# Nanobody edits against a ParE-like toxin

The target was a type II toxin-antitoxin system ParE-like toxin domain-containing protein from Actinomycetota.

Target sequence: MEYQLKFHPAAAKDLFKLAKNSKALGQIIIDNHLPKIVGDPLNAGRRKKGDLSHIFGYNFNYQRVSYRILYQVENDTVRIIALGVHDVAYKKAKKRREQ

Starting nanobody, numbered sequentially along the chain: EVQLLESGGGLVQPGGSLRLSCAASGRTSSFSVMAWFRQAPGKERELVSEIWKGGDTNYADSVKGRFTISRDNSKNTLYLQMNSLKPEDTAVYYCNAKVLRNGRLSRYWGQGTLVTVSS

Co-folded model of the target and the binder:
Amino acid sequence: MEYQLKFHPAAAKDLFKLAKNSKALGQIIIDNHLPKIVGDPLNAGRRKKGDLSHIFGYNFNYQRVSYRILYQVENDTVRIIALGVHDVAYKKAKKRREQ
Amino acid sequence: EVQLLESGGGLVQPGGSLRLSCAASGRTSSFSVMAWFRQAPGKERELVSEIWKGGDTNYADSVKGRFTISRDNSKNTLYLQMNSLKPEDTAVYYCNAKVLRNGRLSRYWGQGTLVTVSS
Repeated sequence: MEYQLKFHPAAAKDLFKLAKNSKALGQIIIDNHLPKIVGDPLNAGRRKKGDLSHIFGYNFNYQRVSYRILYQVENDTVRIIALGVHDVAYKKAKKRREQ
Repeated sequence: EVQLLESGGGLVQPGGSLRLSCAASGRTSSFSVMAWFRQAPGKERELVSEIWKGGDTNYADSVKGRFTISRDNSKNTLYLQMNSLKPEDTAVYYCNAKVLRNGRLSRYWGQGTLVTVSS
């Protein structure tokens, strides 16, 4: 199944801020991590449970910091809803999924 | 237009070595991952090895320790060094590349190069 990548507007801002702070981090998210997610969204991340039961979490480390990309999968759409350091991304996703 | 062209295939004896090349043209600087796949007659195409733009690599268990994938971004060329070749490695080897554009993952395939490992 071929998927289309979409961003919640606030998640697009999340990516922009990360890339402004580190061009290399922004580049590896765009070049490696987003393609892994859109290429196989049901397996690239892990489905969350509890309050985030409709959301997948994709984790990666960069320079010893743990980052997370949180997304939803609906039909052929992968919608990125939050990106950031582990705890911050989780809180953002919980708030944004209702928007 | 992106084009991928494989070369370096041929007939080799068991235990021998070959080096495959894949020359990429077009918008090659945006590739997120390049890979080698192979397909033996009557079998499904399988991933042999892949290399991500950041340098991360993966290998099929059947080729670990014998095959080495590498990439020269300045020449837009993907390589596969195949050592200790076995008859089971006989297949058409395909170059593959993926790029994320406009929210969709585009995939490109070469035409393949035949590797035959036989006495």

All structures and binding effects described here were predicted by computation, and none was measured.

## CDR1, CDR2 and CDR3 side chains

The first step combined Ser32→Ile in CDR1 with Arg104→Leu in CDR3. Binder Ser32 had hydrogen-bonded to the backbone of target Asp31 and rested on Pro35, while Arg104 had packed against and hydrogen-bonded to target Gln4. Predicted affinity was severely compromised. The variant could not be placed reliably on the target, perhaps because neither aliphatic side chain could supply a hydrogen bond.

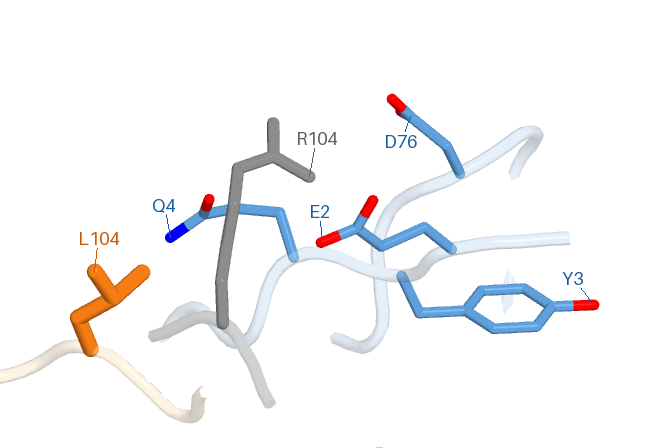
Arg104→Leu overlaid on the template's pose near target Glu2, Tyr3 and Gln4, with the old side chain gray, the new one orange and target residues blue. The close-ups each come from a single predicted structure, whose polar contacts are dashed; only those that persist from model to model count as bonds in the text.

Next, Ser32→Lys was paired with Lys53→Thr in CDR2, where the lysine had lain against target Asp31 and formed a salt bridge with it. In silico, affinity declined sharply relative to the template, the best design so far. No dependable pose emerged. Threonine could not preserve the salt bridge, and a long lysine may have fitted poorly in place of serine.

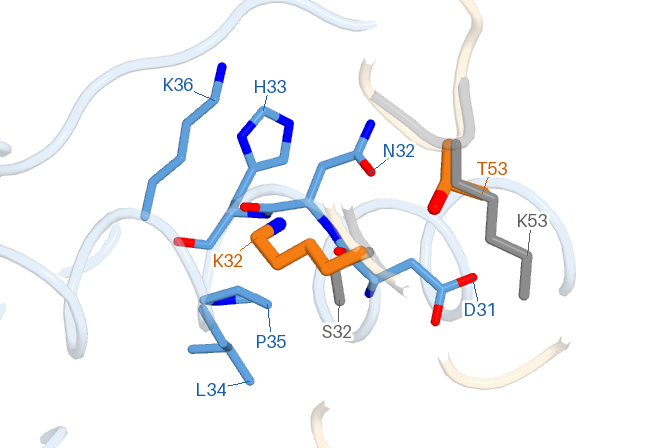
Ser32→Lys and Lys53→Thr overlaid on the template's pose near target Asp31, Asn32, Pro35 and Lys36.

Arg104→Asp and Arg107→Ile replaced the binder's partner for target Gln4 and a residue that only grazed target Gly39. Modelled affinity worsened greatly, and the binding mode was unresolved. Losing two positive charges and adding a negative one may have been unfavorable near target Glu2.

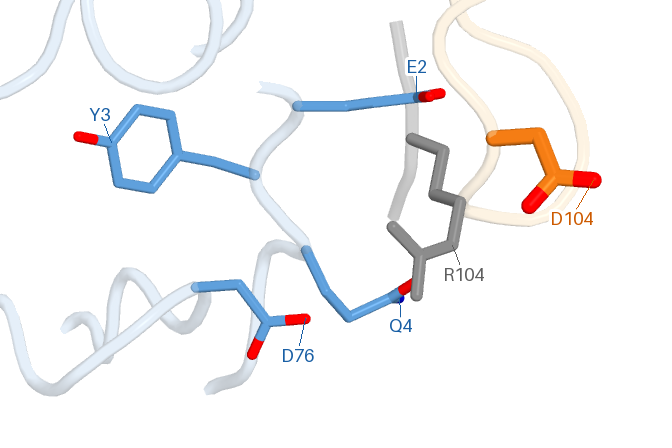
Arg104→Asp overlaid on the template's pose near target Glu2, Gln4 and Asp76.

Arg104→Val was then combined with Leu105→Asn. Arg104 had engaged target Gln4, whereas Leu105 had brushed target Glu2, Pro35, Val38 and Gly39. These edits yielded a far looser predicted binder, with no credible placement. Loss of the Gln4 hydrogen bond was again a possible cause, although the asparagine could also have contributed.

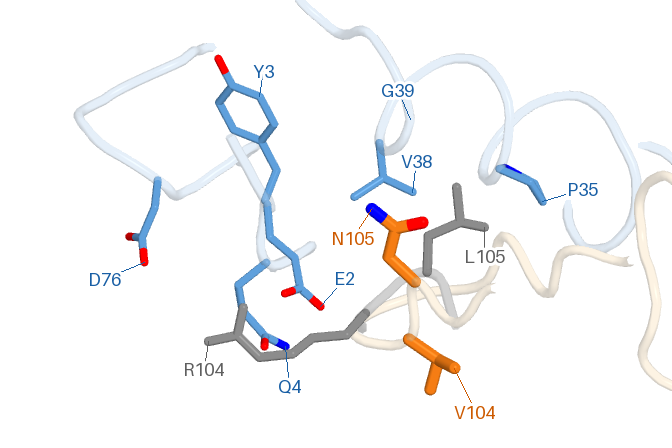
Arg104→Val and Leu105→Asn overlaid on the template's pose near target Glu2, Gln4, Pro35 and Val38.

## CDR3 and the surface around target Pro35

The next step made Val99→Leu, at a binder position with no persistent target contact, and Leu105→Met, where contact had been glancing. Predicted affinity improved, and both edits entered the template. Met105 packed against target Pro35, while Leu99 remained out of steady contact. Binder Arg107 gained a salt bridge to target Glu2, and Leu100 lost its packing on target Leu34. Flexible methionine may have reached the proline ring more easily, but the two edits were not tested separately.

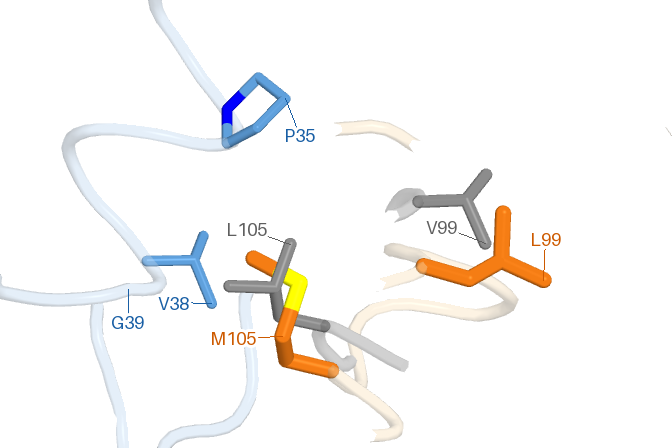
Leu105→Met and Val99→Leu, with target Pro35, Val38 and Gly39.

Leu100→Ile and Met105→Gln followed. Both old residues had packed against target Pro35, and Leu100 also against Val38. In silico, affinity rose above that of the template, and both edits were carried forward. Ile100 rested on target Val38 and Gly39. Gln105 lay against target Glu2, hydrogen-bonded to it through backbone, and also bonded to the backbone of Gly39. An amide plausibly suited this edge of the site, where backbone groups offered polar partners.

The surrounding contacts also shifted. Binder Gly55 gained a backbone hydrogen bond to target Asn32, and Asn102 gained packing on target Gln4 and a bond to the Leu5 backbone. The binder's Ser32 lost its packing on target Pro35, Gly103 its bond to Leu5, and Arg104 its bond to Gln4.

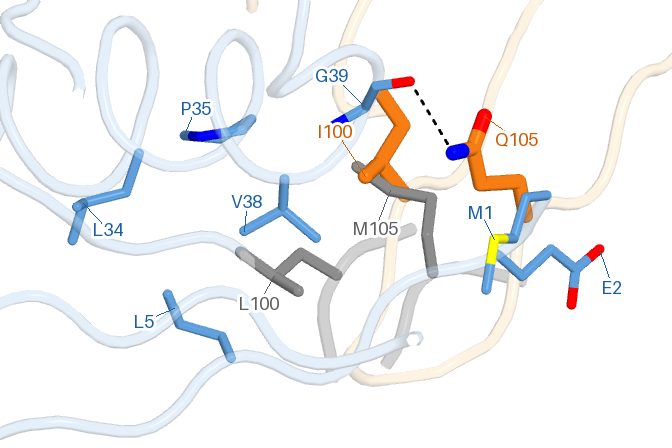
Met105→Gln and Leu100→Ile, with target Glu2, Pro35, Val38 and Gly39.

## Binder positions 52 and 104

Trp52→Gln in CDR2 was paired with Arg104→His. The tryptophan had packed against target Pro35 and Lys36, while Arg104 by now only skimmed target Glu2. Modelled affinity worsened greatly, and no reliable complex was obtained. Removing an aromatic face from the proline ring and lysine chain was a plausible cause. However, every variant lacking Arg104 had fared badly, so a role for that residue beyond its visible contacts remained possible.

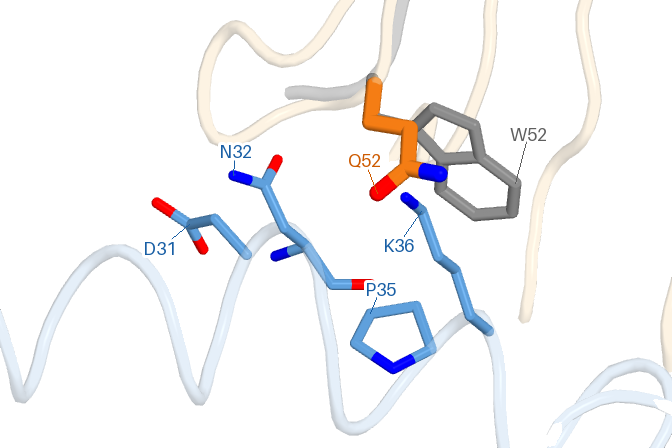
Trp52→Gln overlaid on the template's pose near target Asn32, Pro35 and Lys36.

Trp52→Phe, applied alone to the same contact with target Pro35 and Lys36, yielded a tighter predicted binder and became the template. Phe52 kept both contacts and added target Asn32. Binder Gly54 gained a backbone-to-backbone hydrogen bond with target Asp31, and Asp56 gained a backbone bond to Asn32 and packing on Lys36. Binder Ile100 lost its packing on target Gly39, and Asn102 its packing on Gln4 and bond to Leu5. The smaller ring probably preserved aromatic packing while letting CDR2 settle closer to the helix.

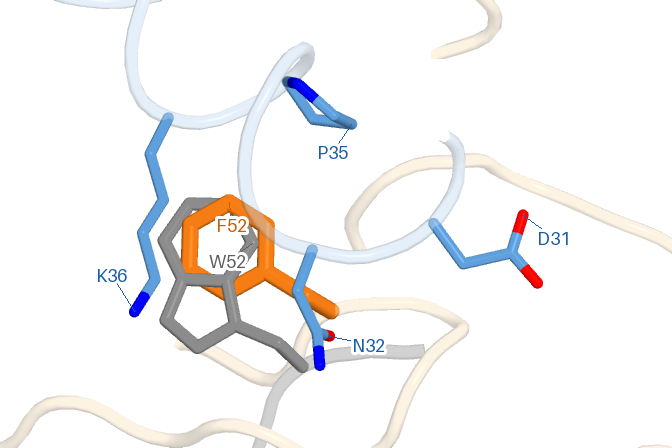
Trp52→Phe, with target Asp31, Asn32, Pro35 and Lys36.

## Binder positions 101 and 105

Arg101→Val was combined with Gln105→Met. Arg101 had no lasting target contact, whereas Gln105 had packed against target Glu2 and Val38 and hydrogen-bonded to the backbones of Tyr3 and Val38. Predicted affinity was compromised, and the template was retained. Val101 likewise made no steady contact, and Met105 kept only the Val38 packing. The missing amide bonds offered the likeliest explanation.

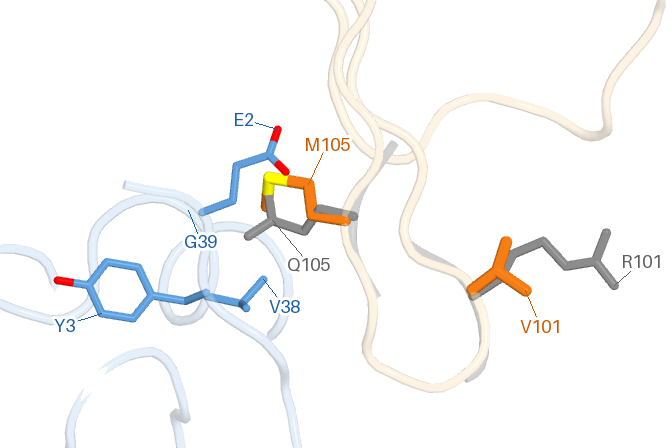
Gln105→Met and Arg101→Val, with target Glu2, Tyr3, Val38 and Gly39.

## The CDR2 turn at target Asp31 and Asn32

Phe52→Pro and Gly54→Lys replaced the ring lying on target Asn32, Pro35 and Lys36 and the glycine whose backbone bonded to Asp31 and Asn32. In silico, affinity fell far below that of the template, and the pose was uncertain. Proline may have distorted the backbone as well as removing the ring, and lysine may have crowded the turn.

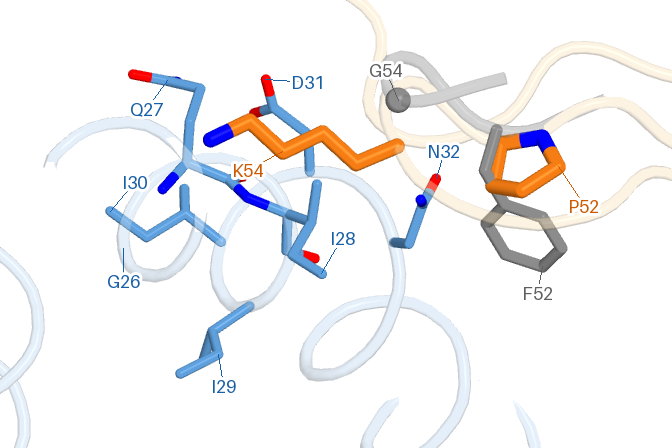
Phe52→Pro and Gly54→Lys overlaid on the template's pose near target Gln27, Ile30, Asp31 and Asn32.

Gly54→Arg altered the same turn together with Asp56→Ser. The aspartate had hydrogen-bonded to target Asn32, formed a salt bridge with Lys36 and packed against both. Modelled affinity worsened greatly, with no trustworthy placement. Serine could not maintain the charge pair, and arginine probably added bulk where the backbone approached the target closely.

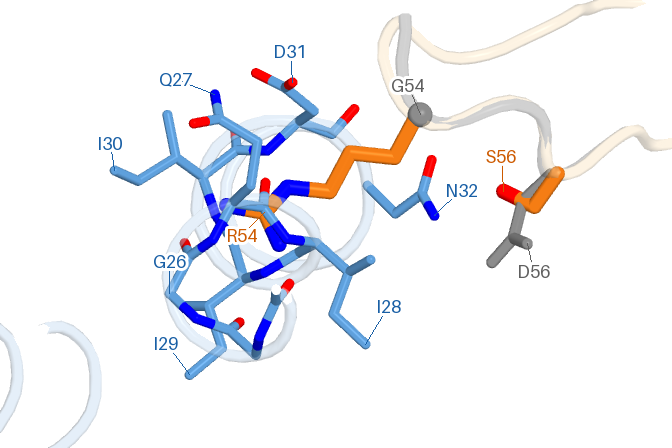
Asp56→Ser and Gly54→Arg overlaid on the template's pose near target Gln27, Ile28, Asp31 and Asn32.

Phe52→Arg and Gly54→Glu again replaced the ring over target Pro35 and the glycine bonded to Asp31 and Asn32. The pair yielded a much looser predicted binder without a well-defined pose. Arginine may have been repelled by target Lys36, and glutamate by Asp31. Poor results with either charge at binder position 54 were consistent with a need for glycine's small size or flexibility, although that position was never edited alone.

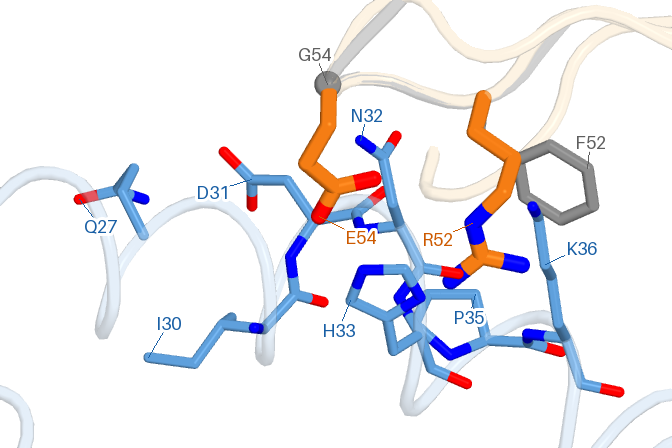
Phe52→Arg and Gly54→Glu overlaid on the template's pose near target Asp31, Asn32, Pro35 and Lys36.

## CDR1 and CDR3 around target Pro35 and Val38

Ser32→Ile was next paired with Gln105→Met. Binder Ser32 now made only light contact with target Asp31 and Pro35, while Gln105 bridged the backbones of target Tyr3 and Val38. Predicted affinity was severely compromised. Ile32 packed against Pro35, but binder Ile100 lost its packing on both Pro35 and Val38, and Met105 only grazed target Glu2, Tyr3 and Val38. The branched CDR1 residue may have displaced CDR3 from the helix.

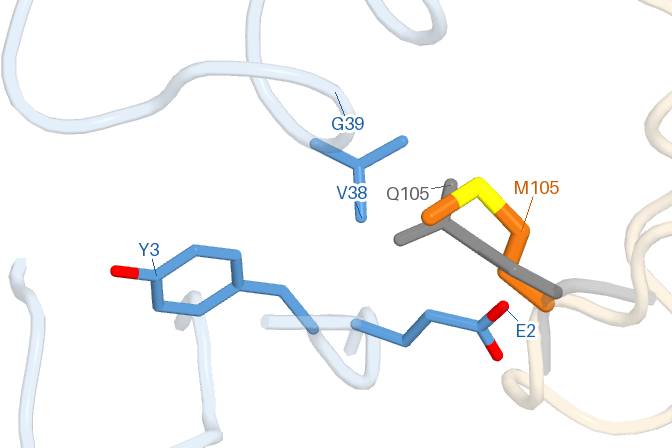
Gln105→Met in the variant also carrying Ser32→Ile, with target Glu2, Tyr3 and Val38.

Ser32→Asn with Gln105→Met replaced the same lightly touching serine and bridging glutamine. In silico, affinity declined relative to the template. The binder's new asparagine merely brushed target Asp31 and Pro35, and Met105 only Glu2. Binder Arg107 gained packing on target Glu2, while Asp56 lost its backbone bond to target Asn32. The asparagine apparently offered nothing to offset the missing glutamine bonds.

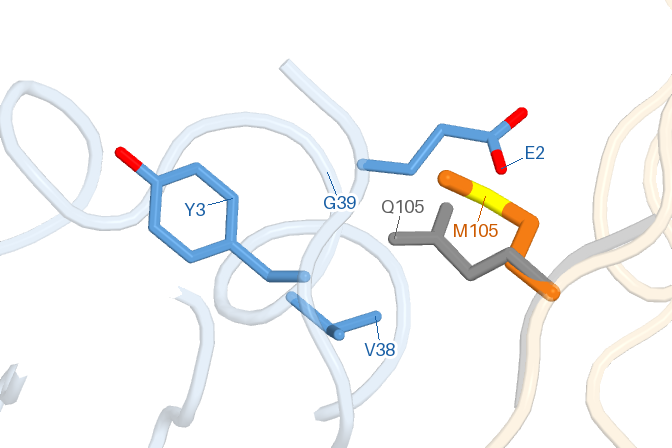
Gln105→Met in the variant also carrying Ser32→Asn, with target Glu2, Tyr3 and Val38.

Gln105→Met was then made alone, replacing the residue bonded to the target Tyr3 and Val38 backbones. Modelled affinity worsened. Methionine retained only the packing on Val38, which suggested that a side chain of similar length could not substitute for the amide. This edit could account for the declines seen alongside Arg101→Val and Ser32→Asn, while the much larger drop with Ser32→Ile implied an added cost from isoleucine.

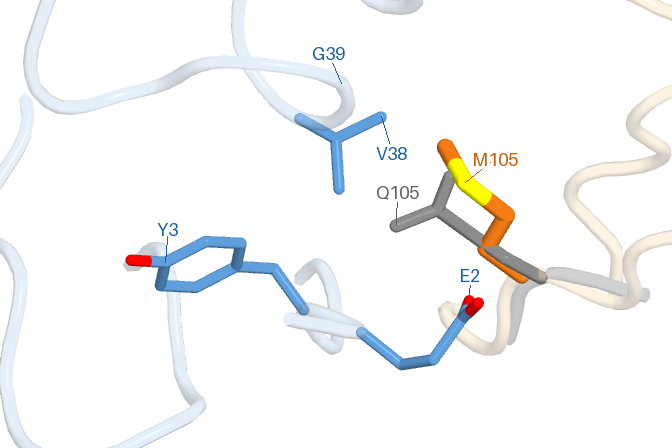
Gln105→Met, with target Glu2, Tyr3, Val38 and Gly39.

Ile100→Leu, at a residue packed against target Pro35 and Val38, yielded a binder predicted to be about equivalent to the template, which kept isoleucine. Leu100 packed on Val38 alone, while binder Ser32 gained packing on Pro35. Either isomer appeared to suit this hydrophobic patch, suggesting that the earlier gain from Leu100→Ile with Met105→Gln owed more to the glutamine.

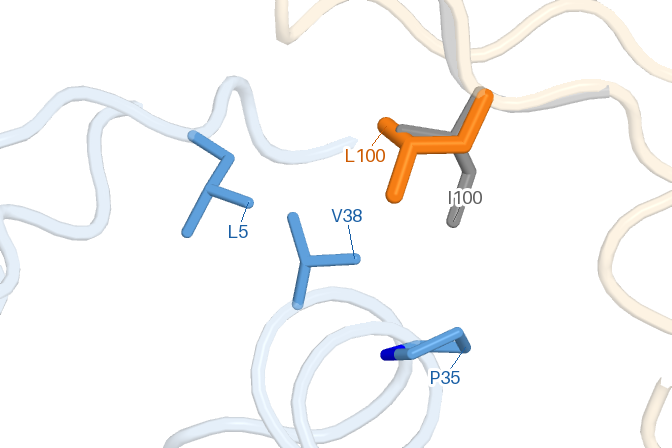
Ile100→Leu, with target Leu5, Pro35 and Val38.

Val33→Leu in CDR1 was combined with Gly103→Asn in CDR3. Val33 had skimmed target Pro35, and Gly103 had formed a backbone-to-backbone hydrogen bond with target Leu5, a strand residue. Predicted affinity was severely compromised. Asn103 kept that bond, Leu33 made no steady contact, and binder Gln105 lost its bond to the target Val38 backbone. These modest changes did not fully explain so large a decline.

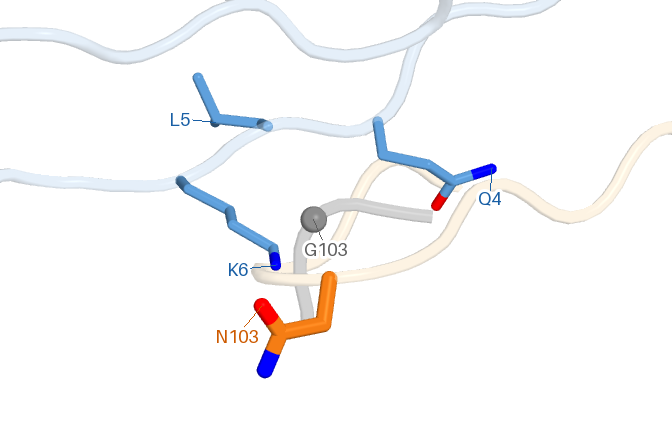
Gly103→Asn, with target Gln4, Leu5 and Lys6.

## The resulting interface

The best design carried Trp52→Phe, Val99→Leu, Leu100→Ile and Leu105→Gln. It was predicted to bind far better than the starting nanobody, and its interface was modelled with confidence.

Final sequence: EVQLLESGGGLVQPGGSLRLSCAASGRTSSFSVMAWFRQAPGKERELVSEIFKGGDTNYADSVKGRFTISRDNSKNTLYLQMNSLKPEDTAVYYCNAKLIRNGRQSRYWGQGTLVTVSS

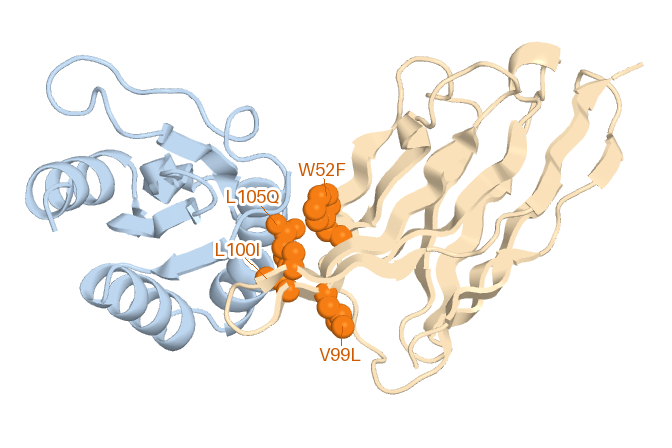
The whole final complex, with the target pale blue, the binder pale orange and side chains that differ from the start as orange spheres.

The predictions favored a binder that covered target Pro35 and Val38 with hydrophobic side chains and placed hydrogen bonds on either side. In CDR2, this meant a compact aromatic ring at position 52, with phenylalanine preferred to tryptophan. Binder Lys53, Gly54 and Gly55 supplied backbone bonds to target Asp31 and Asn32, and acidic Asp56 engaged Asn32 and Lys36. In CDR3, the predictions favored isoleucine or leucine at position 100 and glutamine at 105, whose amide could reach the target backbone. Binder Gly103 added a backbone bond to target Leu5.

The clearest choices to avoid were methionine in place of Gln105 and, with it, isoleucine at binder position 32. The predictions also disfavored variants with a nonaromatic residue at 52, a long charged side chain at 54, or replacements of Lys53, Asp56, Arg104, Arg107, or Val33 and Gly103 together. Those cautions rested on paired edits, so the cost of each individual change remained uncertain.